# Computed effects of mutations in a nanobody against a DUF433 domain-containing protein

The binder covers a mostly helical surface that mixes greasy and polar side chains. The target is a DUF433 domain-containing protein from Herpetosiphon, possibly shown here as a single domain. The binder is a nanobody, a single antibody domain that makes most of its contacts through three loops, CDR1 to CDR3. All structures and effects described here come from a structural model; they are likely, but no experiment has verified them.

Target sequence: MMMNIEDFFEFRADGAIRIRGHRIDLAHILPYYHDGYSPEMIGLEFPSLPLTTIYAAILYYLSNQVRVDAYMETYFASAQAAITAHEAQATSPVSQRLVMRRNQAA

Starting nanobody sequence: QVQLQESGGGLVQAGGSLRLSCAASGRIAGINFMGWFRQAPGKEREFVAAISSRWRIINYADSVKGRFTISRDNAKNTVYLQMNSLKPEDTAVYYCAALTYTADGSPTYYWGQGTQVTVSS

Predicted structure:
Amino acid sequence: MMMNIEDFFEFRADGAIRIRGHRIDLAHILPYYHDGYSPEMIGLEFPSLPLTTIYAAILYYLSNQVRVDAYMETYFASAQAAITAHEAQATSPVSQRLVMRRNQAA
Amino acid sequence: QVQLQESGGGLVQAGGSLRLSCAASGRIAGINFMGWFRQAPGKEREFVAAISSRWRIINYADSVKGRFTISRDNAKNTVYLQMNSLKPEDTAVYYCAALTYTADGSPTYYWGQGTQVTVSS
Repeated sequence: MMMNIEDFFEFRADGAIRIRGHRIDLAHILPYYHDGYSPEMIGLEFPSLPLTTIYAAILYYLSNQVRVDAYMETYFASAQAAITAHEAQATSPVSQRLVMRRNQAA
Repeated sequence: QVQLQESGGGLVQAGGSLRLSCAASGRIAGINFMGWFRQAPGKEREFVAAISSRWRIINYADSVKGRFTISRDNAKNTVYLQMNSLKPEDTAVYYCAALTYTADGSPTYYWGQGTQVTVSS
């Protein structure tokens, strides 16, 4: 059987590299690898991912660093924008105190 | 589950320097993003600088390029903001932020309580 490593991923038009069949992106996995996690330890953090998928993600990164570095730049810029937009509503001091009170009252 | 604690704010004269620190604690494994935002009275919170965990991708707001430097100490899970050539318009509460992802790929955002920086002329 011929296995193409790119078959583990969905390469989206917006530049995202998603694990095929999952809501998990390559960018979600790689920080654990850089923190020194083995593929087996990453599997404990992402129980839905087969171990073969995790090894494929790491191999793909190591074999395609230029493309993955460009992907991480785009991903990082998008995450930065999303944090700004998300927190404009949710992190006002008043909103945070109200959420904390509701959570504690339960 | 991630706690962020800022320090290093204060009062400084224009042209001076300050160094802010943000220490991350708790469940810090796999932190993807750490950075700084600021909010002046009556204004929206704005981006200042950010650093990726391992890719050495560093972004700055245009207003601070050449004056501010962000860095990270991975062993301490601490991010620093060296602020040089400070101007009165840099006066704001500075907030540290972090991004992680849950097992199902959902983002989780964390914020510190903020540290006041006041630059007098």

Residues are numbered sequentially along each chain. On the target, Phe76, Gln80 and Ile83 line one part of the site, while Leu30, His34, Tyr61 and Met72 line another. Asp35, Glu45, Asp69, Glu73 and Glu87 add negative charge. The starting nanobody places Phe33 of CDR1 on the first part and Trp55 of CDR2 on the second, with Tyr101 and Tyr109 of CDR3 also touching the target. Each variant below is compared with the baseline, the best design so far.

## 1. Gly30 to Tyr

This CDR1 variant is expected to be a much weaker binder, so the baseline stays as it is. In the baseline, Gly30 has no side chain and offers a backbone hydrogen bond to target Asp35. Tyr30 instead hydrogen-bonds to target Glu45. Nearby, the binder's Asn32 loses its hydrogen bond to the backbone of Ala27, and Arg54 trades His34 for Pro31 and Asp35. The new bond does not make up for the change, perhaps because a large ring is hard to fit where glycine sat.

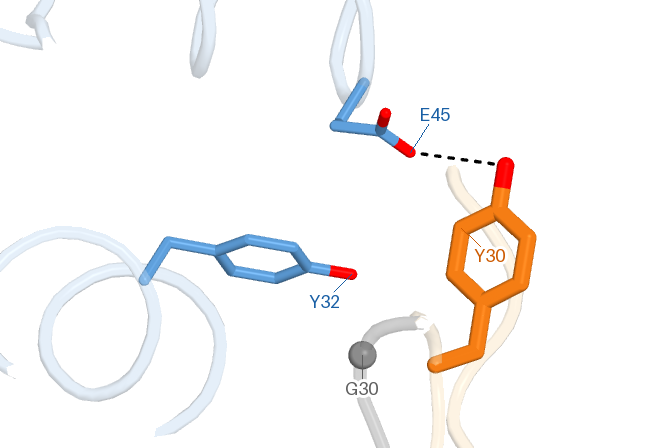
Close-up of Gly30 to Tyr, with the old side chain in gray, the new one in orange, and target residues Tyr32 and Glu45 in blue. Only one of the repeated predictions is pictured each time, with dashes for its possible hydrogen bonds; the text counts only contacts that most of the models share.

## 2. Gly105 to Leu

The mutation, in CDR3, is expected to reduce affinity by a large margin, and it is not kept. Gly105 lies at the edge of the interface, only grazing target residues Arg23, Ile24 and His28. With Leu105 the model does not settle on a trustworthy placement of the binder, so there are no new contacts to compare. One possible reason is the added bulk at a position that previously had no side chain.

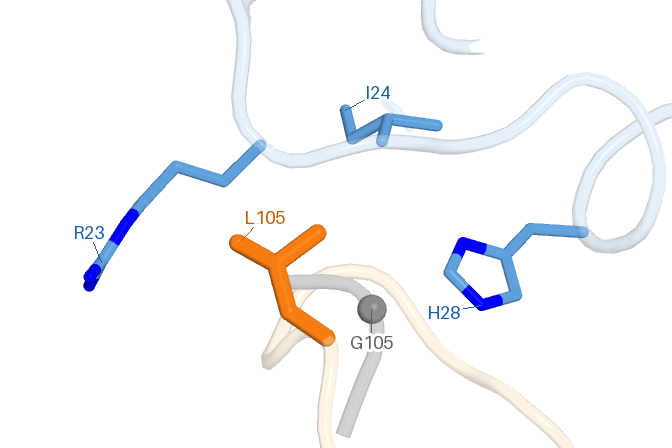
Close-up of Gly105 to Leu, with target residues Arg23, Ile24 and His28.

## 3. Phe33 to Leu

Little or no change in affinity is expected from this CDR1 mutation, and the baseline keeps Phe33. The phenylalanine rests against target Phe76, Gln80 and Ile83. The smaller Leu33 retains only Phe76, while the binder's Trp55 picks up a contact with that same residue. Leucine is still nonpolar, which may be why the loss of reach costs so little in the prediction.

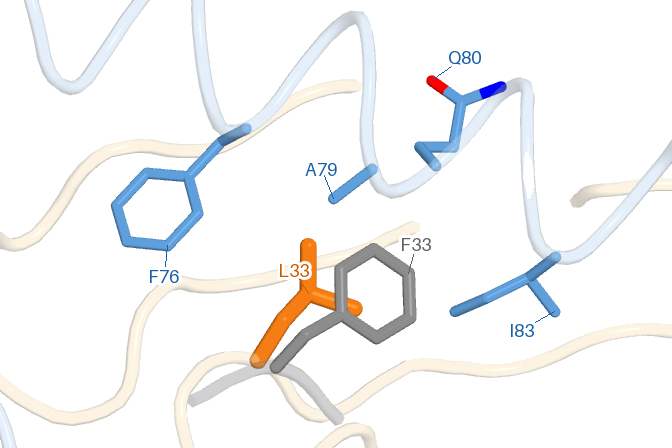
Close-up of Phe33 to Leu, with target residues Phe76, Ala79, Gln80 and Ile83.

## 4. Tyr109 to Arg

Here the variant is expected to be a weaker binder, and the baseline is unchanged. Tyr109, in CDR3, lies against target Ile83 and His86. Arg109 touches both as well and adds a hydrogen bond to His86, while the binder's Leu99 gains a contact with Ile83. On contacts alone, this looks like an improvement, so they do not explain the predicted loss. The cost of placing a positive charge beside greasy Ile83 may contribute.

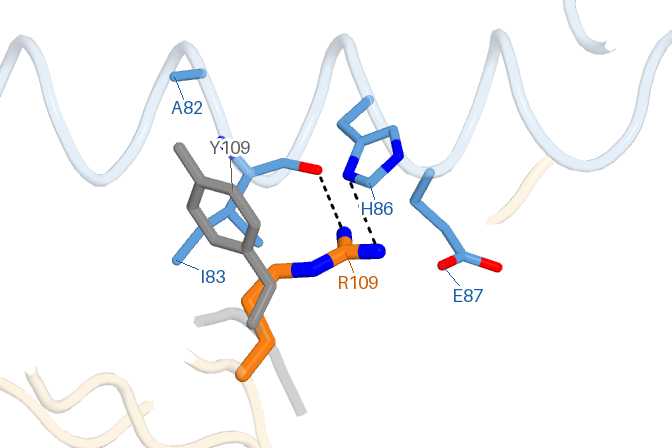
Close-up of Tyr109 to Arg, with target residues Ala82, Ile83, His86 and Glu87.

## 5. Ile57 to Trp

A stronger binder is expected from this CDR2 mutation, and Trp57 enters the baseline. Ile57 sits against target Met72, Glu73 and Phe76. Trp57 gives up Met72, keeps the other two, reaches Gln80 and forms a hydrogen bond to Glu73. The whole binder also shifts: Ala29 now makes a backbone hydrogen bond to Tyr32, while the earlier bonds from Gly30 to Asp35 and from Asn32 to Ala27 disappear. The likely advantage is a broad aromatic side chain that can cover Phe76 and still bond to a polar neighbor.

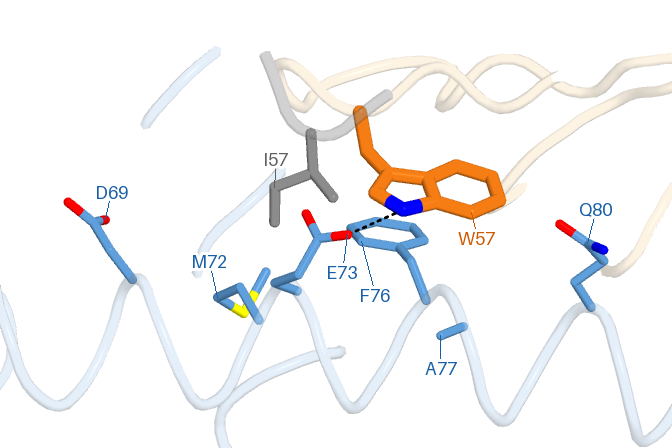
Close-up of Ile57 to Trp, with target residues Asp69, Met72, Glu73, Phe76, Ala77 and Gln80.

## 6. Phe33 to Met

With Trp57 in place, this second mutation at position 33 is expected to enhance affinity, and Met33 joins the baseline. In the shifted pose, Phe33 contacts target Phe76, Ala79 and Gln80. Met33 holds all three and adds Ile83. Around it, Trp57 reaches Ala77, Leu99 reaches Ile83 and Tyr109 reaches Ala82. A long, nonpolar side chain plausibly suits this greasy patch.

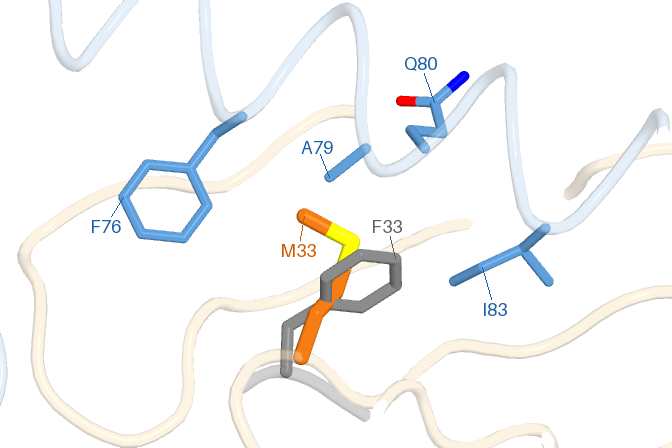
Close-up of Phe33 to Met, with target residues Phe76, Ala79, Gln80 and Ile83.

## 7. Tyr101 to Gly

Removing this CDR3 side chain gives a predicted loss of affinity, so Tyr101 stays. The tyrosine lies against target His28 and Tyr75 and hydrogen-bonds to Tyr75. Gly101 leaves only a marginal contact with His28. The simplest inference is that the missing aromatic surface and hydrogen bond are not replaced.

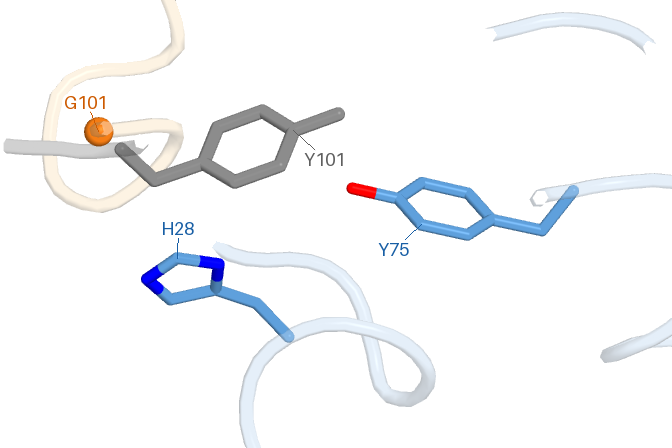
Close-up of Tyr101 to Gly, with target residues His28 and Tyr75.

## 8. Arg54 to Gly

The variant is expected to be a weaker binder, and the baseline retains Arg54. This CDR2 arginine touches target Pro31, Tyr32 and Asp35, forms a salt bridge with Asp35, and makes a backbone hydrogen bond to His34. Gly54 keeps no more than slight contacts with His34, Asp35 and Phe76. Asn32 gains a contact with Tyr75 and Trp55 a hydrogen bond to Asp69, but these do not appear to compensate for losing the charged partner of Asp35.

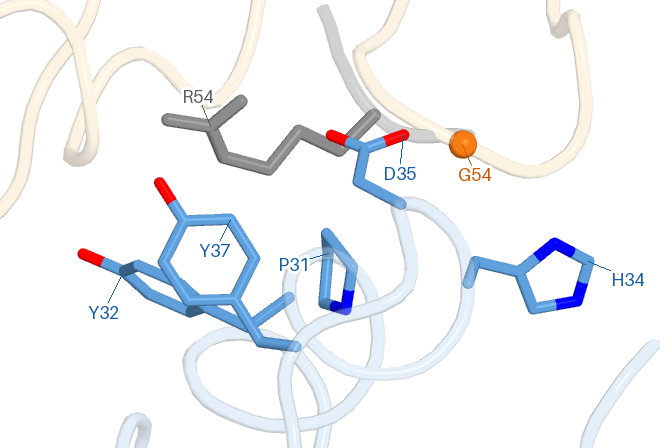
Close-up of Arg54 to Gly, with target residues Pro31, Tyr32, His34, Asp35 and Tyr37.

## 9. Ala29 to Glu

Affinity is expected to stay about the same, and Ala29 remains in the baseline. At this CDR1 position the recorded interaction is a hydrogen bond from the binder's backbone to target Tyr32, and it is present with either residue. The glutamate side chain adds no contact of its own, which fits the lack of a clear effect.

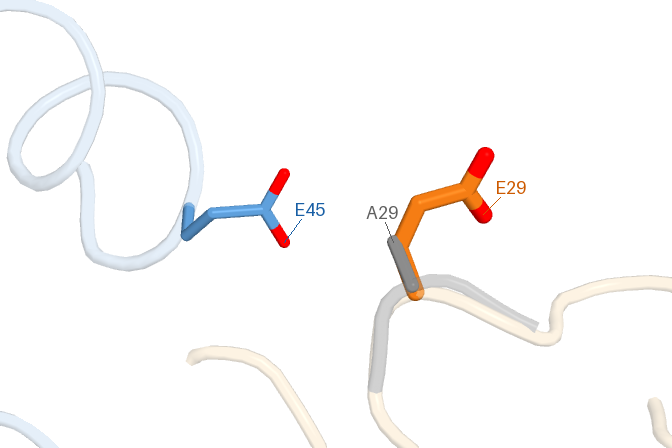
Close-up of Ala29 to Glu, with target residue Glu45.

## 10. Trp55 to Leu

This CDR2 mutation is expected to reduce affinity greatly, and it is not carried forward. Trp55 spans target Leu30, Pro31, His34, Tyr61, Met72 and Phe76. Leu55 reaches only His34, Met72 and Phe76. Elsewhere, Ala29 loses its backbone hydrogen bond to Tyr32, and Arg54 its contacts with Pro31 and Tyr32. Leucine is nonpolar too, so size and aromatic surface probably matter here more than greasiness alone.

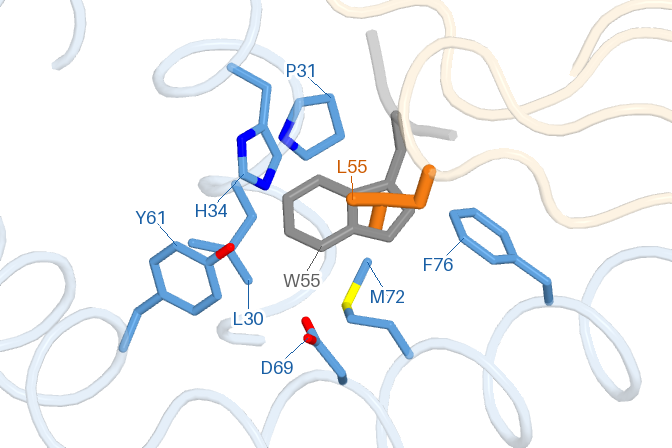
Close-up of Trp55 to Leu, with target residues Leu30, Pro31, His34, Tyr61, Asp69, Met72 and Phe76.

## 11. Arg54 to Met

Methionine at position 54 brings a predicted loss of affinity, and the arginine stays. Met54 touches only target His34, giving up the contacts with Pro31 and Tyr32 and the salt bridge with Asp35. Gly30 regains its backbone hydrogen bond to Asp35, but Ala29 loses the one to Tyr32. Methionine is long but uncharged and nonpolar, so length alone seems not to replace a polar link to Asp35.

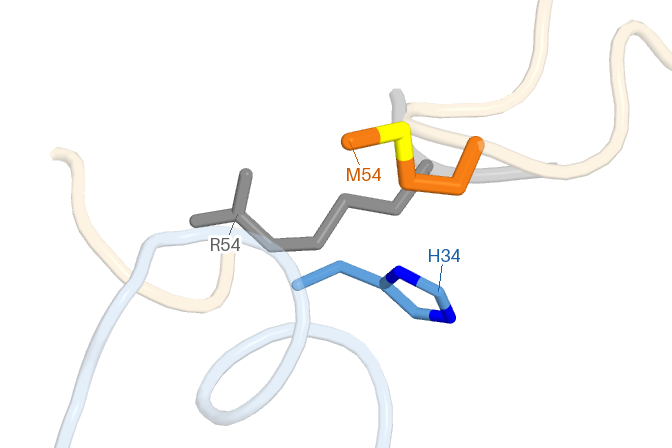
Close-up of Arg54 to Met, the old binder laid onto the new pose, with target residue His34.

## 12. Tyr109 to Leu

No clear change in affinity is expected, and the baseline keeps Tyr109. The tyrosine contacts target Ala82, Ile83 and His86, whereas Leu109 holds on to Ile83 alone. Met33 also loses Phe76 and Ile83, and Leu99 loses Ala79. So many lost contacts would suggest a weaker binder, and they do not explain the neutral prediction. Leucine does at least remain an uncharged partner for Ile83.

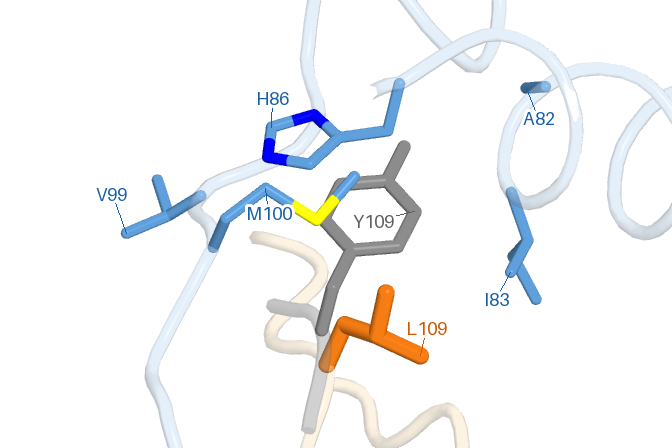
Close-up of Tyr109 to Leu, with target residues Ala82, Ile83, His86, Val99 and Met100.

## 13. Arg54 to Tyr

The variant is expected to bind about as well as the baseline, which keeps Arg54. Tyr54 loses the salt bridge but forms a hydrogen bond to target Asp35, and it touches Pro31 and His34 as well. Met33 gives up Ala79 and Ile83, while Gly30 regains its backbone bond to Asp35. Unlike glycine or methionine, tyrosine offers a polar group to Asp35, which may be why it is tolerated.

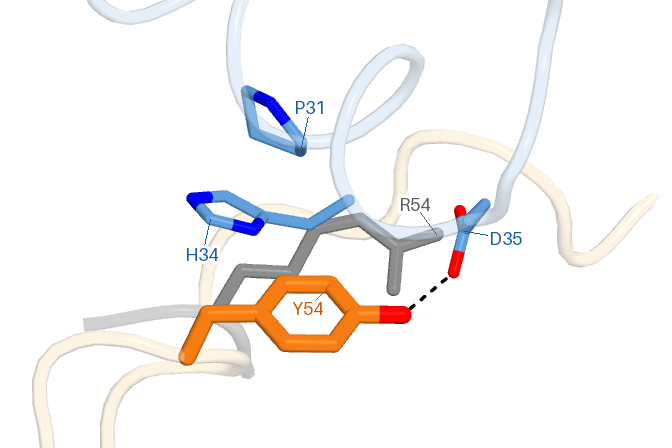
Close-up of Arg54 to Tyr, the old binder laid onto the new pose, with target residues Pro31, His34 and Asp35.

## 14. Asn32 to Phe

This CDR1 mutation is expected to enhance affinity, and Phe32 enters the baseline. Asn32 makes only passing contact with target Tyr75 and Phe76. Phe32 lies firmly against both and adds Ala79. In exchange, Tyr101 loses its contact and hydrogen bond with Tyr75. An aromatic, nonpolar side chain is a natural match for this surface, and that probably outweighs what Tyr101 gives up.

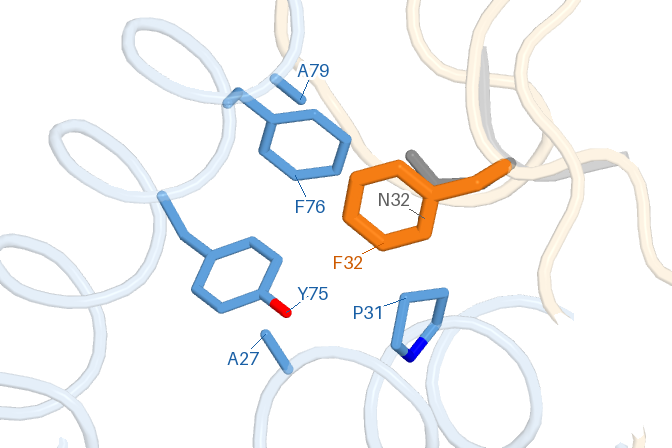
Close-up of Asn32 to Phe, with target residues Ala27, Pro31, Tyr75, Phe76 and Ala79.

## 15. Ser52 to Lys

A much weaker binder is expected, so Ser52 is retained. The small CDR2 serine rests on target Phe76. Lys52 still touches Phe76 and adds Pro31, but Ala29 loses its backbone hydrogen bond to Tyr32, Met33 loses Ile83 and Arg54 loses Pro31. A long, charged side chain is probably a poor fit against these nonpolar neighbors.

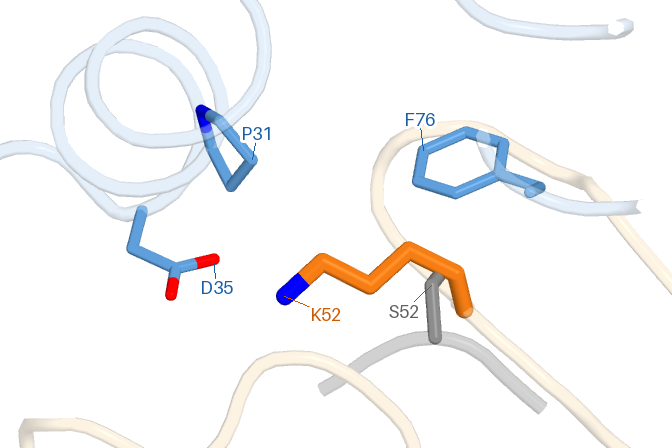
Close-up of Ser52 to Lys, with target residues Pro31, Asp35 and Phe76.

## 16. Arg54 to Gly, with Phe32 present

Repeated on the newer baseline, this mutation is again expected to reduce affinity, and Arg54 stays. The arginine now contacts target Pro31, Tyr32, Asp35 and Tyr37, with a salt bridge to Asp35 and a hydrogen bond to Tyr37. Gly54 only grazes His34 and Phe76. Phe32 gains Pro31, Tyr101 regains Tyr75 and Trp55 bonds to Asp69, yet these gains again seem too little to offset the lost polar contacts.

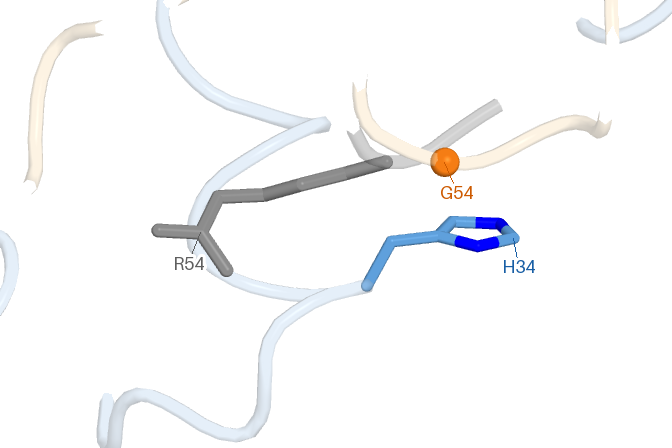
Close-up of Arg54 to Gly, the old binder laid onto the new pose, with target residue His34.

## The final design

The best design carries Phe32, Met33 and Trp57, and is expected to be a much stronger binder than the starting nanobody.

Final nanobody sequence: QVQLQESGGGLVQAGGSLRLSCAASGRIAGIFMMGWFRQAPGKEREFVAAISSRWRWINYADSVKGRFTISRDNAKNTVYLQMNSLKPEDTAVYYCAALTYTADGSPTYYWGQGTQVTVSS

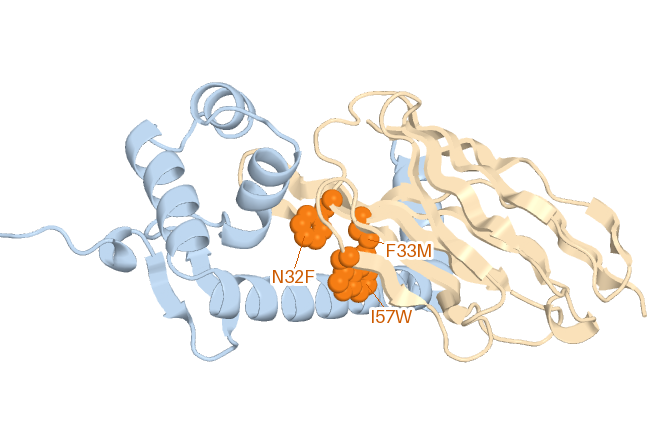
The whole final complex, with the target in pale blue, the binder in pale orange, and the side chains that differ from the start as orange spheres.

## What this target wants from a binder

The predictions favor broad, mostly nonpolar cover over target Phe76 and its neighbors. Position 57 favors tryptophan over isoleucine, and position 32 phenylalanine over asparagine. Position 33 accepts phenylalanine or leucine and favors methionine, although leucine was tried only before Trp57 arrived. Position 55 calls for tryptophan, since leucine is predicted to cost a great deal.

At position 54, the predictions favor a side chain with a polar link to target Asp35. Arginine and tyrosine are expected to perform alike, while glycine and methionine fall short. Position 101 benefits from tyrosine over glycine, though its bond to Tyr75 is not indispensable once Phe32 covers that residue. Position 109 tolerates tyrosine or leucine but not arginine, even with a new hydrogen bond.

The predictions advise against tyrosine at position 30, leucine at 105 and lysine at 52, where small residues are preferred. Position 29 appears indifferent to glutamate. Contact counts alone are an uncertain guide, as both mutations at position 109 show.